Student: The target is RsmD, a 16S rRNA methyltransferase from Bacillota, with this sequence: MRVIAGKAKGTRLGSVPGSGTRPTLDRVKEALFNILQTRISGADFLDLFAGNGGIGIEALSRGARQAVLVDCSPACIRMIRQNLSAAELDGAQVLAMPVHRAVEKLSRAGIQFDIIFLDPPYGQGLVEKTLIQLSRTALLRQGGVVVAEHGVKEEINLSTSKFERNRQEKYGDTVLGFFTLREDEHDCE

The starting minibinder is: MSDLEEFEELVKKYGSEEIKKEFEEFKEDYLEEPDDEQLKQWVELFAGEIKSDEFKELRERVNQ

The two are predicted to dock like this:
């Protein structure tokens, strides 16, 4: 797996052996960052369920101002640090804790992001749960986007949240879903 | 002395300069001290890098 573009283009990234989750295909990562390309430069980026850090590191390489990478696995935390060192990138913060705790902590600190990415393990309802939790915070800046990688058969119900899906892209059995804040039109009056 | 404090001392005593630097950066990513389960995971994660009888003893103790 390699950094595709930017300051660290071509840097080889290590992966955690024996993971139950397959890495994001390079084709999916390239498509993601093509879609995000007008948003990345100068962005504050949040990588939830970061794994080896590949998505957050790619964002930094492409000119994100900073990235916060969250994972609860010590093997992943160690790998993220090794990959950041290999890429020689500044602007990373690593949080070694469960995602739900990181969301609470960042929210209480008043920190906001332009782009939030999540790729939790499949089959546990974590995409919906995390989106609902995020919707109850101010972590996503106005005009920002949440991107979730999930399975094509996964049902995500956001009827009670501030988010709406405005785009999705399918790659075999995988979907990249793009979610934005609903505008509050009734306050105009 | 806690098991965490002993682990930290053994890394300082027996770890290479590269491993000591890596361990300090690894620790900084955890905003709180590890609980017992996390400490087991940390000890196992660094087990191939710290070679001493004292470390073997600690490893056995935290895995009970």
């Amino acid at each position: 797996m390699r950094v595709i573009a930017g300051k660290a283009k071509g840097t080889r990234l290590g992966s955690v052996p024996g993971s139950g989750t397959r890495p994001t295909l390079d084709r999916v990562k390239e498509a993601l960052f093509n879609i995000l390309q007008t948003r990345i430069s100068g962005a504050d980026f949040l990588d939830l369920f970061a794994g080896n850090g590949g998505i957050g590191i790619e964002a930094l390489s492409r000119g994100a101002r900073q990235a916060v990478l969250v994972d609860c696995s010590p093997a992943c935390i160690r790998m993220i640090r090794q990959n950041l060192s290999a890429a020689e990138l500044d602007g990373a913060q690593v949080l070694a804790m469960p995602v739900h705790r990181a969301v609470e902590k960042l929210s209480r600190a008043g920190i906001q992001f332009d782009i939030i990415f999540l790729d939790p393990p499949y089959g546990q309802g974590l995409v919906e749960k995390t989106l609902i939790q995020l919707s109850r915070t101010a972590l996503l800046r106005q005009g920002g986007v949440v991107v979730a990688e999930h399975g094509v058969k996964e049902e995500i119900n956001l009827s009670t949240s501030k988010f709406e899906r405005n785009r999705q892209e399918k790659y075999g059995d995988t979907v990249l879903g793009f979610f934005t804040l609903r505008e509050d039109e009734h306050d105009c009056e | 002395m806690s098991d965490l404090e002993e682990f930290e001392e053994l890394v300082k005593k027996y770890g290479s300069e590269e491993i000591k630097k890596e361990f300090e950066e690894f620790k900084e990513d955890y905003l709180e001290e590890p609980d017992d389960e996390q400490l087991k995971q940390w000890v196992e994660l660094f087990a191939g890098e710290i070679k001493s009888d004292e470390f073997k003893e600690l490893r056995e103790r935290v895995n009970q």

Where do they meet?

Tutor: The binder's second and third helices face target Pro74, Ile77, Arg78 and Arg81, along with Ala96, Met97, Arg101 and Lys105. All structures and binding effects here come from computation, not measurement.

Student: Binder Phe7 and Gln38 make no lasting contact with the target. Is binding worse or better with F7L and Q38K?

Tutor: Worse, by prediction, with no reliable pose. Lysine may be unwelcome near this basic surface, but the two substitutions can't be separated.

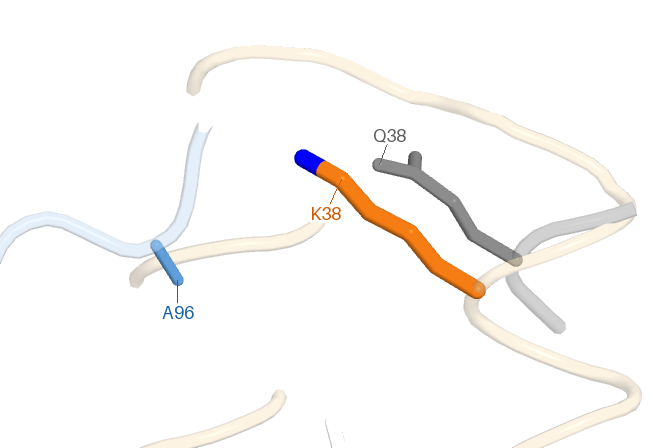
Q38K near target Ala96, overlaid on the earlier pose, with the old side chain gray, the new one orange and the target blue. In every panel, a dashed line is a polar contact in that particular model; the description keeps to bonds found in a majority of the models.

Student: Binder Glu22 pairs with target Arg78 and hydrogen-bonds to Gln82, Leu31 lies against Met97 and Lys105, and Glu32 pairs with Arg101. What is the net effect of E22H, L31F and E32R?

Tutor: A predicted loss, and the pose becomes uncertain. Removing two acids that pair with arginines is a plausible cause.

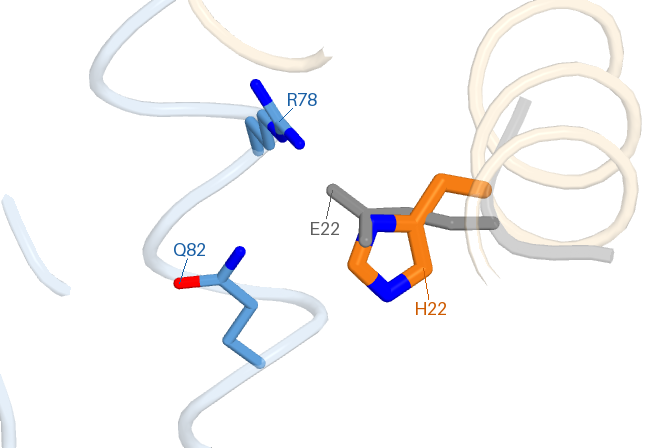
E22H with target Arg78 and Gln82, overlaid on the earlier pose.

Student: Binder Leu45 touches target Pro74, Ala75 and Arg78. If we make L45V and change Arg78's partner with E22D, do we lose affinity?

Tutor: Yes, predicted affinity falls, with no dependable pose. Both side chains are shorter and may not reach their partners.

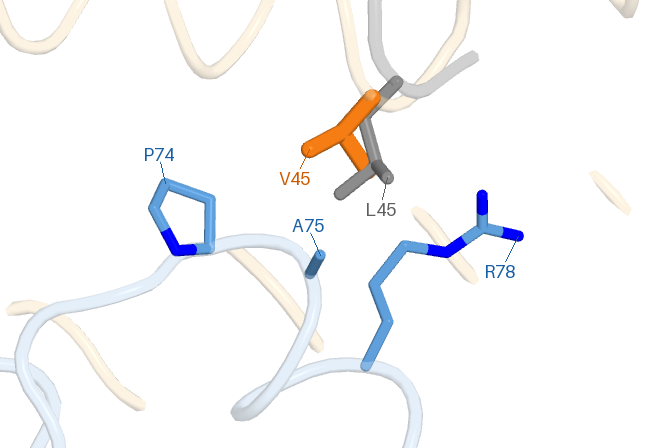
L45V with target Pro74, Ala75 and Arg78.

Student: Binder Glu18 has no steady target contact. How does E18K affect recognition?

Tutor: Predicted recognition improves, and this candidate becomes the running best. Lys18 has no steady contact either, so the contacts don't explain the gain.

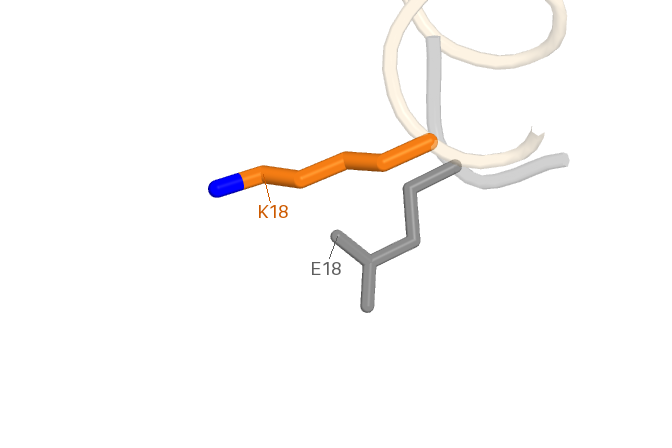
E18K, with no target residue close enough to draw.

Student: Binder Phe26 rests on target Pro74, Ile77 and Arg78, Tyr30 on Ala96, and Gln41 on Pro74. Do F26A, Y30L and Q41L weaken the interaction?

Tutor: Yes, greatly in the prediction, and no trustworthy pose emerges. Losing two aromatic rings probably strips away packing surface, though no single substitution can be blamed.

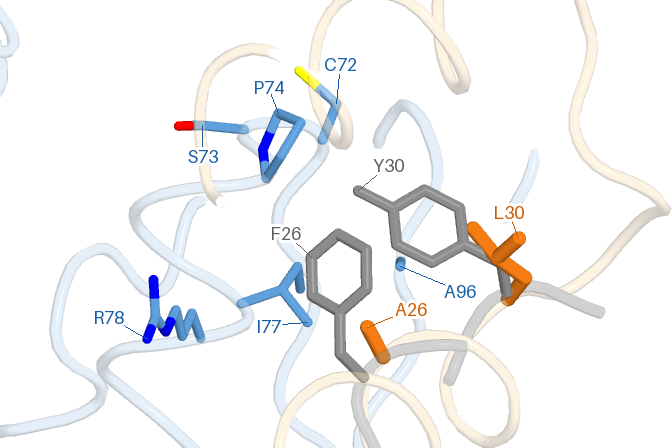
Y30L and F26A near target Pro74, Ile77, Arg78 and Ala96, overlaid on the earlier pose.

Student: Binder Glu25 grazes target Arg81, Glu33 has no regular partner, and Leu45 lies on Pro74, Ala75 and Arg78. Predict the direction in which E25H, E33D and L45F shift affinity.

Tutor: Downward; predicted affinity drops. The pose is too uncertain for contacts to explain why.

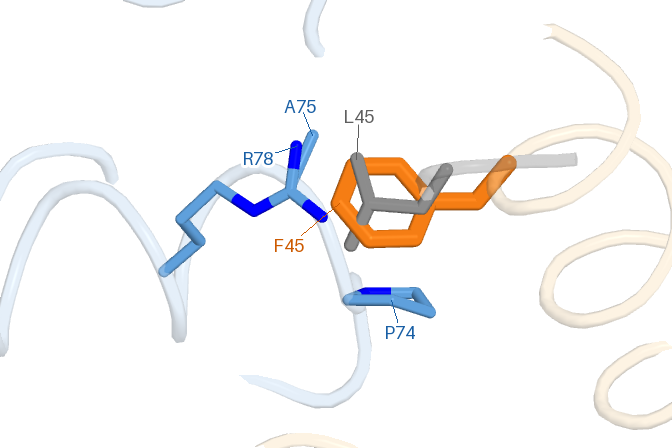
L45F with target Pro74, Ala75 and Arg78.

Student: Binder Glu33 and Gln38 lack steady contacts, while Gln41 touches target Pro74. Is binding worse or better with E33D, Q38M and Q41K?

Tutor: Far better, by prediction, making this the running best. Asp33 forms a salt bridge with target Arg101, Met38 settles against Cys72, Met97 and Pro98, and Lys41 touches Cys72 and Pro74. Flexible, nonpolar methionine plausibly suits that hydrophobic patch, though the three share the credit.

The pose also shifts. Binder Glu25 pairs with Arg81, and Lys18 lies against Arg78 despite their like charges. Phe26 leaves Pro74 and Ile77, and Glu22 loses its hydrogen bond to Gln82.

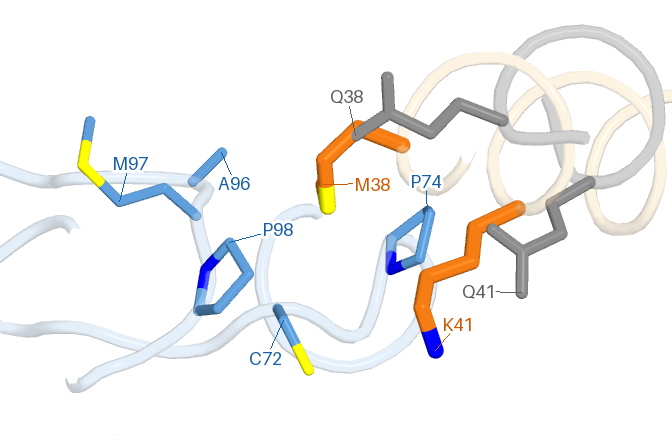
Q38M and Q41K with target Cys72, Pro74, Ala96, Met97 and Pro98.

Student: Binder Ile19 only brushes target Arg78. What is the net effect of I19Q?

Tutor: Essentially none is predicted, and the running best stands. Gln19 makes no steady contact, and binder Leu45 slips off Ala75 and Arg78. Position 19 seems peripheral.

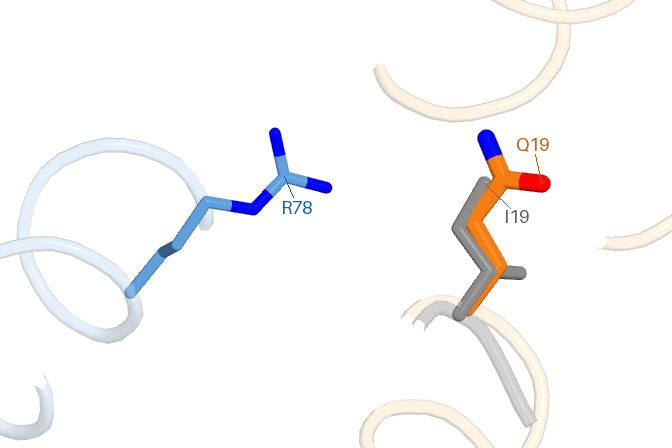
I19Q with target Arg78.

Student: Binder Glu32 now pairs with target Lys105, and Met38 contacts Cys72, Met97 and Pro98. If we make E32D and M38F, do we lose affinity?

Tutor: Yes, predicted affinity falls sharply, with no convincing pose. Aspartate may fall short of the lysine, or a rigid ring may fit poorly where methionine can bend.

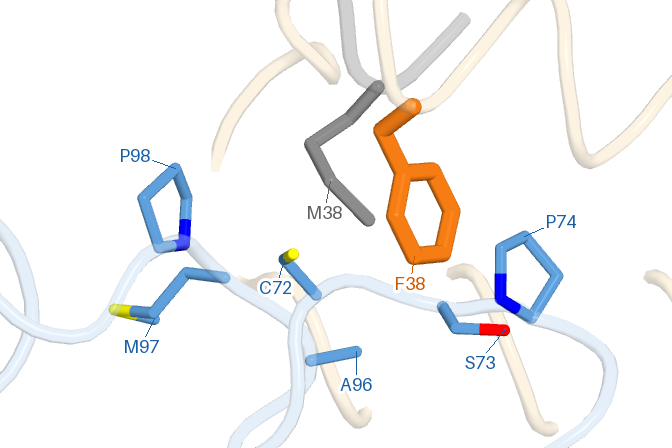
M38F with target Cys72, Pro74, Met97 and Pro98.

Student: Binder Glu49 forms a salt bridge with target Arg78. What does E49Y do to recognition?

Tutor: Predicted recognition suffers badly, and the pose is unresolved. This lone substitution suggests that Arg78 needs the negative charge, although tyrosine's bulk could also interfere.

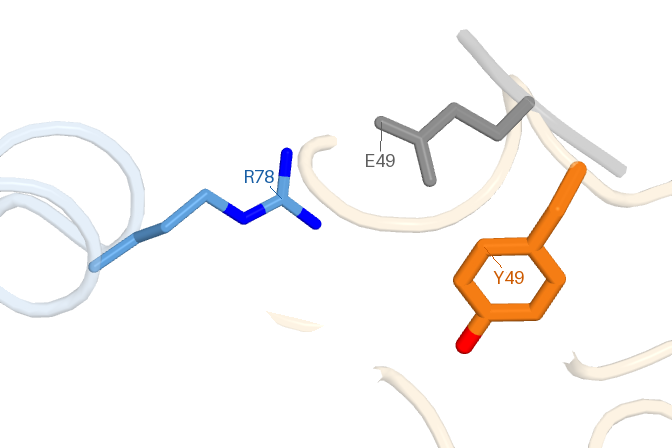
E49Y with target Arg78, overlaid on the earlier pose.

Student: Binder Trp42 covers target Pro74 and Ile77. Does W42Y weaken the interaction?

Tutor: Yes, it is predicted to weaken greatly. Tyr42 keeps Pro74 but loses Ile77. Binder Lys41 also leaves Cys72 and Lys18 stops resting on Arg78, while Met38 gains Ala96. Tryptophan's broad double ring probably spans a surface that tyrosine can't.

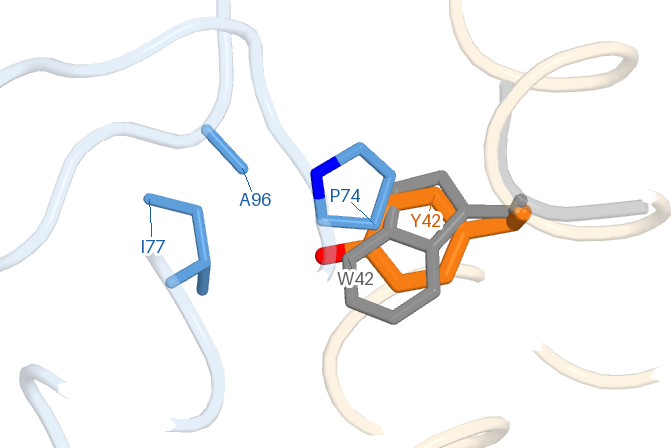
W42Y with target Pro74, Ile77 and Ala96.

Student: Binder Arg59, in the fourth helix, has no lasting target contact. Which way does R59K shift affinity?

Tutor: Neither way; predicted affinity is about the same, so it isn't kept. Lys59 also has no partner and preserves the charge. Binder Leu45 again loses Ala75 and Arg78, apparently at little cost.

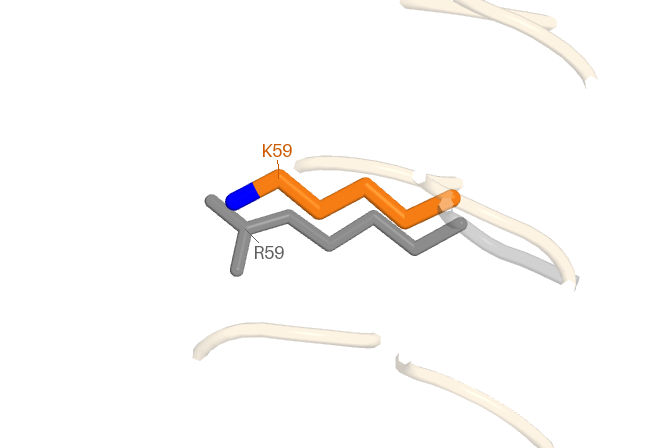
R59K, with no target residue close enough to draw.

Student: Binder Asp29 just reaches target Ala96, and Met38 sits on Cys72, Met97 and Pro98. Is binding worse or better with D29W and M38Y?

Tutor: Far worse, by prediction, with no credible pose. Both candidates with a ring at 38 fare badly, which suggests crowding, but each carries a second substitution that could be responsible.

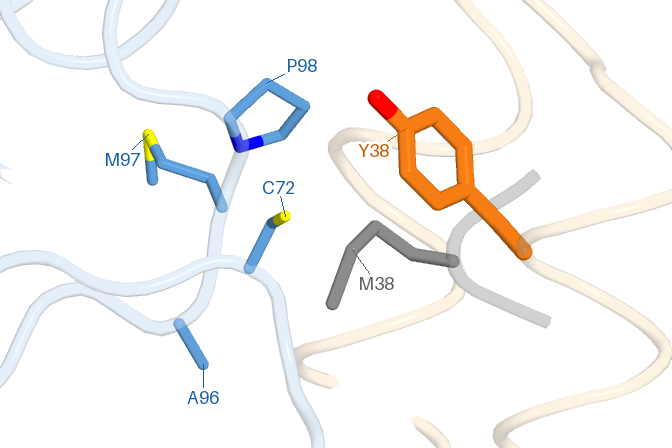
M38Y with target Cys72, Ala96, Met97 and Pro98.

Student: Binder Glu25 pairs with target Arg81, Leu45 touches Pro74, Ala75 and Arg78, and Phe46 skims Arg78. What is the net effect of E25K, L45F and F46Y?

Tutor: A predicted loss. Lys25 hardly touches Arg81, while Phe45 and Tyr46 keep their predecessors' contacts. Binder Asp29 gains a salt bridge with Arg81 and Tyr30 reaches Ala96, but Asp33 loses Arg101 and Lys18 moves away from Arg78. Repulsion between Lys25 and Arg81 may contribute.

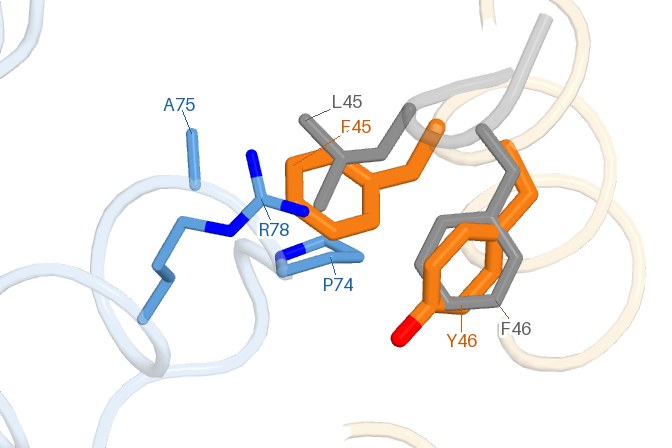
L45F and F46Y with target Pro74, Ala75 and Arg78.

Student: The running best still has Glu25 paired with target Arg81, and Leu45 on Pro74, Ala75 and Arg78. If we make just E25H and L45F, do we lose affinity?

Tutor: No, we are predicted to gain it, and this becomes the running best. His25 lies against Arg81 without a salt bridge, and Phe45 keeps all three partners, perhaps covering them more fully. Neither is isolated. The earlier candidate with E25H, E33D and L45F differs from this one only in lacking Met38 and Lys41, so the benefit seems to depend on one or both of those residues.

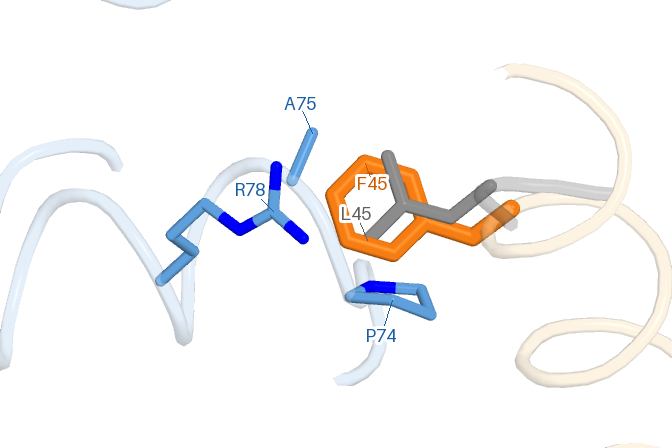
L45F with target Pro74, Ala75 and Arg78.

Student: Which design is best overall?

Tutor: That one, predicted to bind far better than the start, with a confidently modelled interface. It carries E18K, E25H, E33D, Q38M, Q41K and L45F: MSDLEEFEELVKKYGSEKIKKEFEHFKEDYLEDPDDEMLKKWVEFFAGEIKSDEFKELRERVNQ

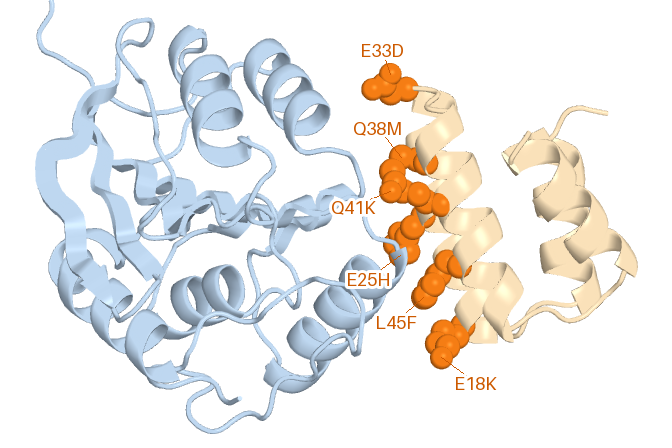
The final complex, with the target pale blue, the binder pale orange and the changed side chains as orange spheres.

Student: What does this target want from a binder?

Tutor: The predictions favor a hydrophobic center flanked by acids. Binder Trp42 spans target Pro74 and Ile77, Phe45 covers Pro74, Ala75 and Arg78, flexible Met38 meets Cys72, Met97 and Pro98, and the long chain of Lys41 lies on Cys72 and Pro74. Around them, binder Glu22 and Glu49 pair with target Arg78, Glu32 with Lys105, and Asp33 and Asp35 with Arg101. His25 can face Arg81 without a negative charge.

They argue most directly against shrinking Trp42 to tyrosine or replacing Glu49 with it. Less certainly, since these came in combinations, they disfavor rings at 38, lysine at 25, and shortening or removing the acids at 22 and 32.